The target is human Triggering receptor expressed on myeloid cells 1 (Ig-like V-type domain).

Target sequence: EEKYELKEGQTLDVKCDYTLEKFASSQKAWQIIRDGEMPKTLACTERPSKNSHPVQVGRIILEDYHDHGLLRVRMVNLQVEDSGLYQCVIYQPPKEPHMLFDRIRLVVT

Starting minibinder: SEEQEERFYKLLNKIARLMRIAREERAENGPDSPELKRLLAELDYNVGELEAFPIEEEDYEEEQKYRIEYIDMGRKLLAQ

In silico complex, binder last:
């Protein structure tokens, strides 16, 4: 896992790289992992995922850049309670979600 | 299998990430950056893992296409 330490009010800005042509139209999701629970989806792109089209769910903004193979995830105005373990995934039921890279440990102080 | 497919594309996504970060580092801090040298060593290791990756017969066409592309891109970046 990668660790990010930020202060309240700051923005988490994560770049989740993916295989260029393979996953361009795939639905992407930002998930939180809590102990003893299945990962919970906090925000996801459309199906099919739209290029350069931001999706906002509360303080979370997803933007998928198909030409660069990159999902940008922002969590704005961070709160201490946002601290936790997160992951970028390809959401592809009935297959299990595919993690794009290592999980992120966020610590907000 | 789904497990092999997951490992394959996770490796490709990692290589994509390393290439982007290495290109950014070189552009910002030049070809002699110690951080660039570290990133290129990590990229070299992962490209080697991709070259040796055991692609299953049923997935061969699609996965071999991406393996060829990503090895080529990675080796070109390493050669700069």

All structures and outcomes here are computed predictions, and none has been tested by experiment.

## Mutant 1

Q: What does Y45R, on the binder's helix 2, do to the starting design?

A: It is predicted to be neutral. Neither tyrosine nor arginine keeps up a contact with the target here, which probably explains the indifference. The starting design remains the reference, the best design so far.

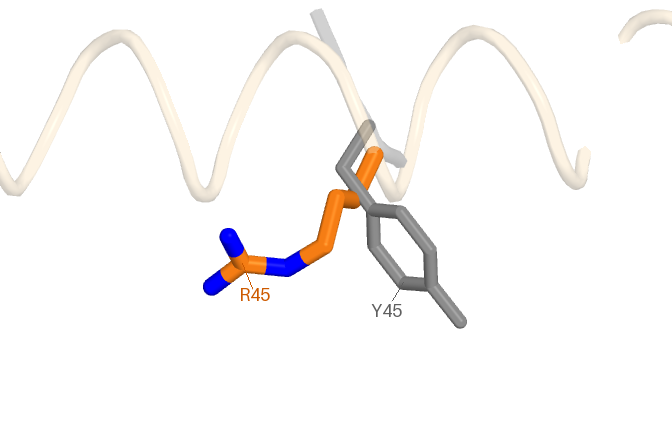
Y45R, with the old side chain gray and the new one orange; target residues, blue in close-ups, are too distant to appear. Throughout, dashed lines are the polar contacts of just the one model drawn; only those that persist from model to model count as bonds in the text.

## Mutant 2

Q: What about E6S and R20Q, both on helix 1?

A: Predicted binding is far weaker, and both changes are dropped. In the reference, binder Glu6 only grazes target Pro97 and His98, while binder Arg20 lies against target Lys15 and Leu70 and forms a salt bridge with target Asp17. The mutant cannot be placed reliably. Neutral glutamine cannot keep that bridge, a plausible cause, though E6S may contribute.

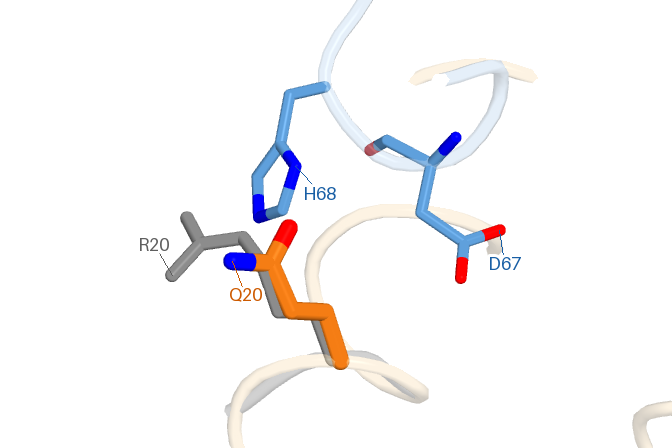
R20Q near target Asp67 and His68, with the old binder overlaid on the new pose.

## Mutant 3

Q: How do K10N and R17K fare on the same helix?

A: Together they are predicted to improve binding, and this mutant becomes the reference. Binder Lys10 only brushes target His98 and Met99, whereas Asn10 hydrogen-bonds to that histidine. Binder Lys17 keeps arginine's salt bridge to target Glu2 and trades the one to Asp17 for Asp102, losing contact with the target's Phe101 and Lys15 backbone. Binder Glu24 also gains a bridge to target Lys15. Neither change can be credited alone.

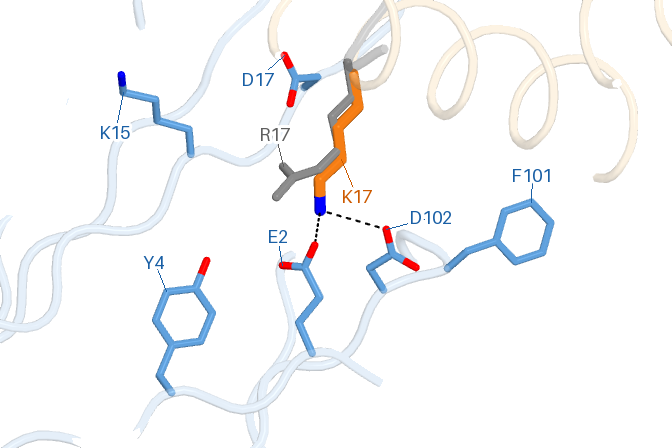
R17K among target Glu2, Lys15, Asp17, Phe101 and Asp102.

## Mutant 4

Q: What if those positions change again, with N10I and K17E?

A: The pair is predicted to be strongly deleterious, so the reference stands. No trustworthy complex emerges, but chemistry suggests reasons. Isoleucine's side chain cannot hydrogen-bond to target His98, and glutamate would bring negative charge toward target Glu2, Asp17 and Asp102.

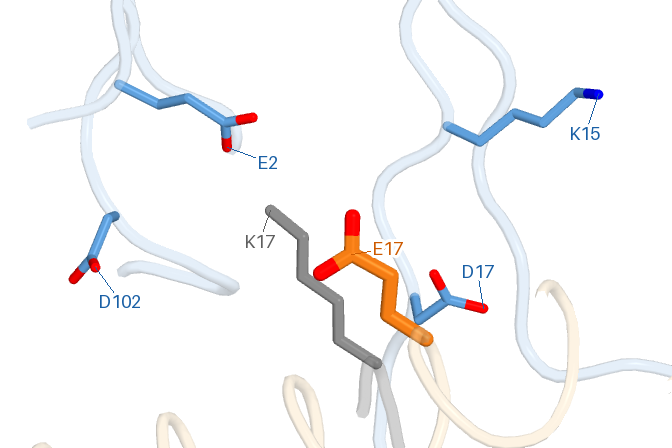
K17E with target Glu2, Lys15, Asp17 and Asp102.

## Mutant 5

Q: And N10E with K17R?

A: Predicted binding is weaker, and the mutant is set aside. Binder Glu10 rests against target His98 without asparagine's hydrogen bond, while binder Arg17 recovers its original contacts. Elsewhere, binder Glu2 replaces Glu5 as the partner of target Lys95, and binder Glu24 loses its bridge to target Lys15. The missing hydrogen bond may matter, but it is not tested alone.

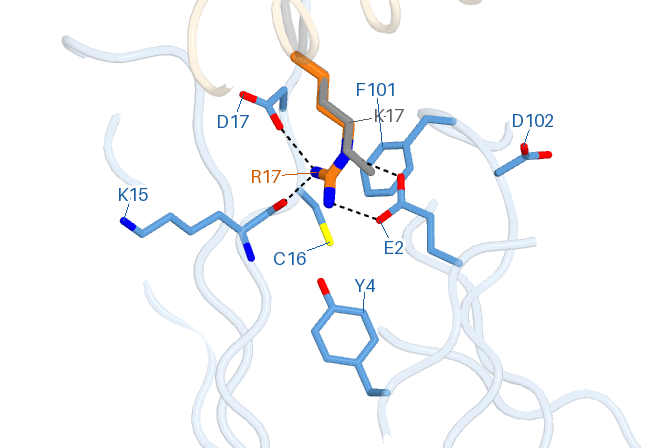
K17R beside target Glu2, Lys15, Asp17, Phe101 and Asp102.

## Mutant 6

Q: What follows from pairing K17E with E62V on helix 3?

A: This is predicted to impair binding severely, and neither change is kept. In the reference, binder Lys17 pairs with target Glu2 and Asp102, and binder Glu62 with target Lys22. The mutant's placement is uncertain, but neither new side chain could make those salt bridges. Both mutants carrying K17E fare badly, which suggests charge repulsion, although each has a second change.

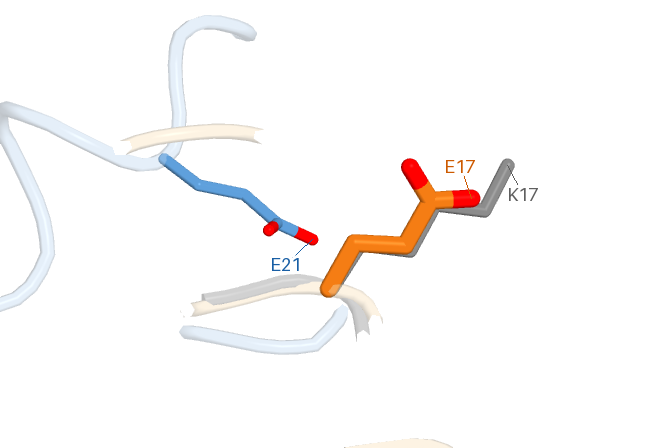
K17E near target Glu21, with the old binder overlaid on the new pose.

## Mutant 7

Q: How does K17R do alongside M73R on helix 3?

A: The combination is predicted to be beneficial and becomes the reference. Binder Arg17 again bridges to target Glu2 and Asp17, lies against target Phe101 and hydrogen-bonds to the target's Lys15 backbone, roles that suit its broad, flat charged group. Binder Arg73 just reaches target Leu20, where methionine has no lasting contact. Salt bridges to target Lys95 and Glu21 are lost. Since K17R also appears in mutant 5, its accompanying change seems to matter.

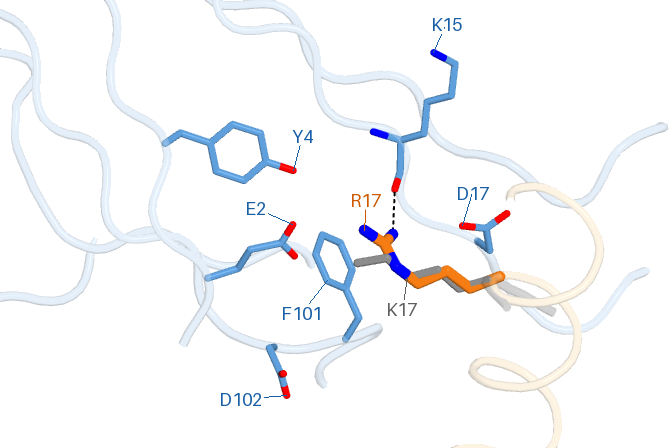
K17R with target Glu2, Tyr4, Lys15, Asp17, Phe101 and Asp102.

## Mutant 8

Q: What happens with E2K and Y9H, early in helix 1?

A: Predicted binding is much weaker, and the reference is retained. There, binder Glu2 forms a salt bridge with target Lys95, and binder Tyr9 nestles against target Thr19, Lys22 and Phe23. The mutant has no dependable arrangement on the target. Repulsion between lysines, poorer packing by the smaller ring, or both could be responsible.

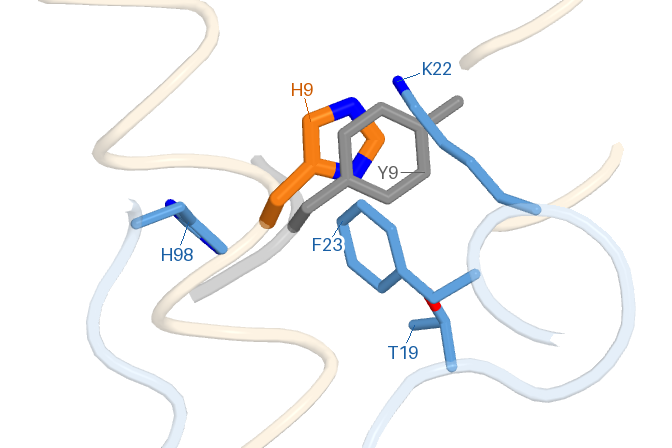
Y9H with target Thr19, Lys22, Phe23 and His98.

## Mutant 9

Q: What is the effect of K14Q, also on helix 1?

A: Predicted binding is essentially unchanged, so the reference keeps Lys14. Neither side chain holds a contact with the target. Even on a helix that carries the interface, a position can apparently contribute little.

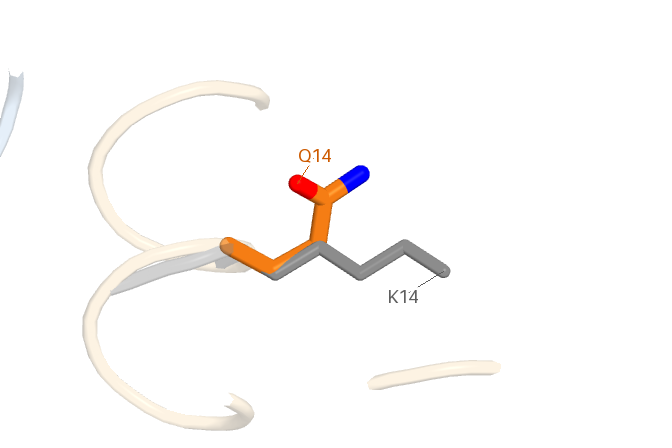
K14Q, with no target residue near enough to draw.

## Mutant 10

Q: And E6H on its own?

A: It is predicted to be highly deleterious and is discarded. Binder Glu6 sits against target His98. Histidine keeps that contact and adds packing and a backbone hydrogen bond with target Glu96, while binder Tyr9 loses touch with target Thr19. These contacts do not readily explain so large a drop.

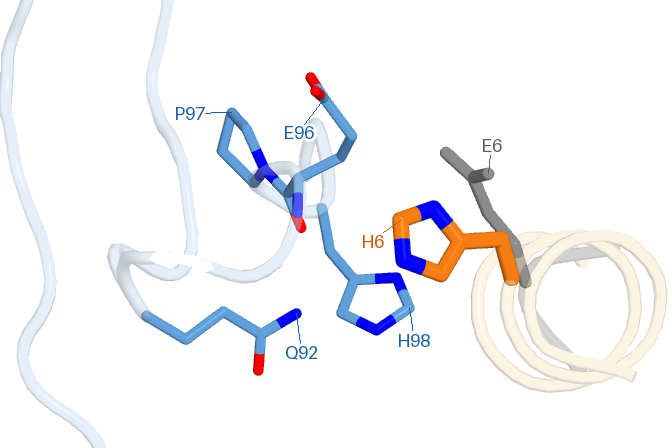
E6H among target Gln92, Glu96, Pro97 and His98.

## Mutant 11

Q: Where do Y9E and N13T, both on helix 1, lead?

A: They are predicted to impair binding and are not carried forward. Binder Glu9 stays against target Lys22 and Phe23, adding a salt bridge to that lysine and a hydrogen bond to target Thr19. Binder Thr13 gives up asparagine's contacts with target Tyr18 and Thr19 for His98 and Leu100. Binder Asn10, Leu12 and Arg17 lose contacts with target His98, Thr19 and Phe101, respectively. The new polar contacts apparently fail to repay the disturbed network.

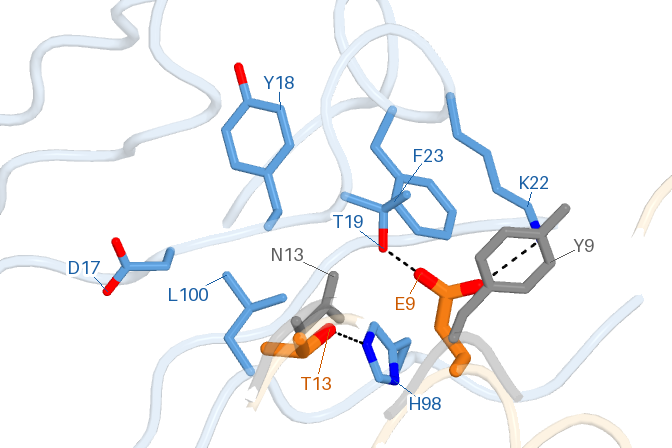
Y9E and N13T with target Tyr18, Thr19, Lys22, Phe23, His98 and Leu100.

## Mutant 12

Q: What of E6R on helix 1 with E69L on helix 3?

A: Predicted binding is stronger, and both changes enter the reference. Binder Arg6 touches target His98, as glutamate does. Binder Glu69 only skims target Leu20, but Leu69 settles against target Glu21. Binder Tyr66 and Tyr70 gain hydrogen bonds to that glutamate, the former to its backbone, while Tyr66 lets go of the target's Thr19 and Lys22 backbone. Removing negative charge near target Glu21 may help, though the share due to E6R is unknown.

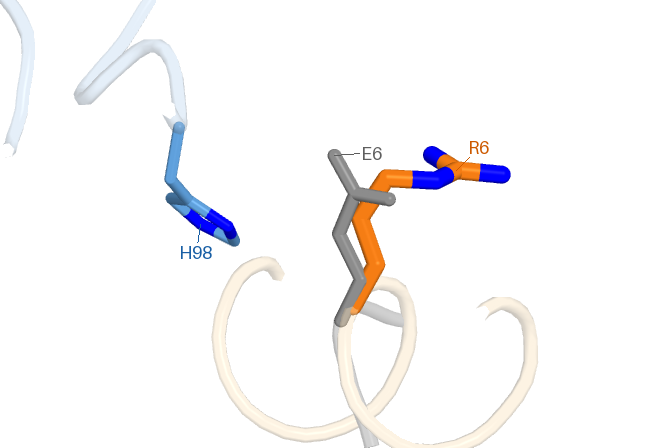
E6R beside target His98.

## Mutant 13

Q: What does N13D do, exchanging an amide for a carboxylate?

A: This change is predicted to be beneficial, giving a new reference. Binder Asp13 preserves the packing with target Tyr18 and the hydrogen bonds to target Thr19. It adds a bond from its own backbone to that threonine, another hydrogen bond to target His98, and contact with target Phe101. Binder Tyr9 regains target Thr19, while binder Arg6 and Tyr66 shed contacts. Aspartate probably suits this site because it keeps asparagine's shape and accepts hydrogen bonds more strongly.

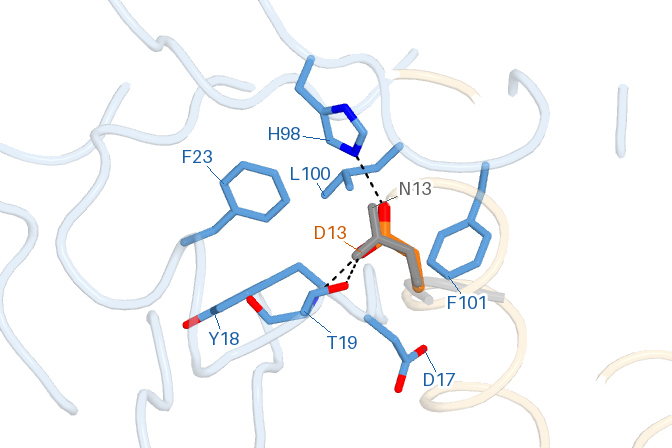
N13D among target Tyr18, Thr19, His98 and Phe101.

## Mutant 14

Q: How does D13N fare with D72A on helix 3?

A: The pair is predicted to be deleterious, leaving the reference in place. Binder Asn13 lacks aspartate's contacts with target His98 and Phe101, and binder Tyr9 again loses target Thr19, although some contacts return elsewhere. Binder position 72 stays clear of the target either way. Given mutant 13, the reversal at position 13 is the likelier cause.

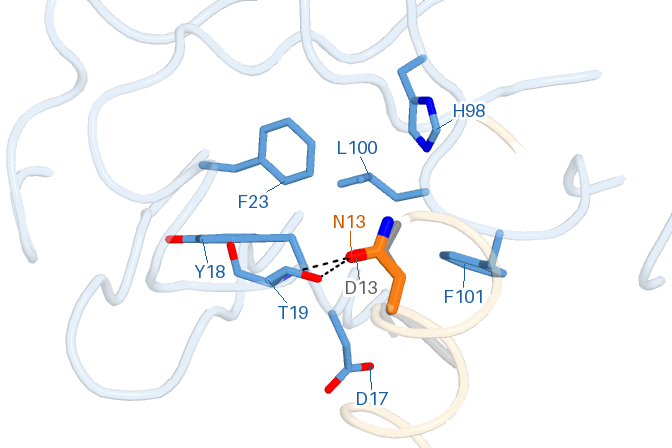
D13N among target Tyr18, Thr19, His98 and Phe101.

## What the predictions favor

The best design is mutant 13, which carries E6R, K10N, N13D, E69L and M73R. Its modelled interface is confident, and its predicted binding is far stronger than the starting design's.

Final sequence: SEEQERRFYNLLDKIARLMRIAREERAENGPDSPELKRLLAELDYNVGELEAFPIEEEDYEEEQKYRILYIDRGRKLLAQ

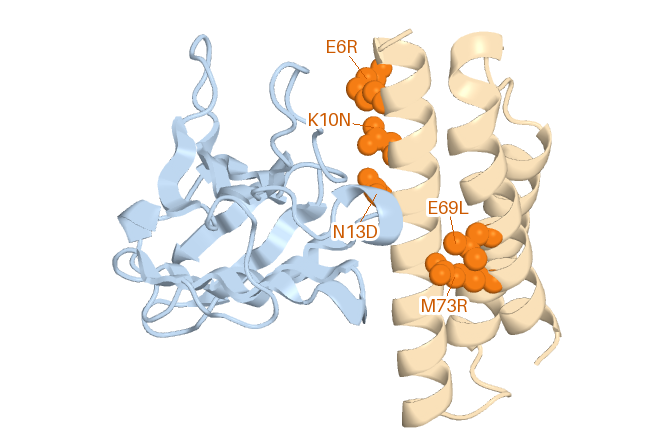
The final complex, with the target pale blue, the binder pale orange and side chains that differ from the start as orange spheres.

On binder helix 1, the predictions favor aspartate at 13, hydrogen-bonding to target Thr19 and His98. This is the only gain traced to a single change. Paired changes suggest tyrosine at 9 against target Thr19, Lys22 and Phe23, asparagine at 10 for target His98, and long, positive side chains at 17 and 20 around target Asp17.

On helix 3, the favored design surrounds target Glu21 with binder Tyr66, Leu69, Tyr70 and Arg73, combining packing with hydrogen bonding and a salt bridge. Acidic binder residues meet the target's lysines: Glu62 pairs with Lys22, and Glu5 on helix 1 with Lys22 and Lys95.

The predictions argue against histidine at binder position 6 and, less directly, against negative charge at 17, replacing Tyr9 or neutralizing Arg20. The changes tried at binder positions 14 and 45, which do not engage the target, make little predicted difference.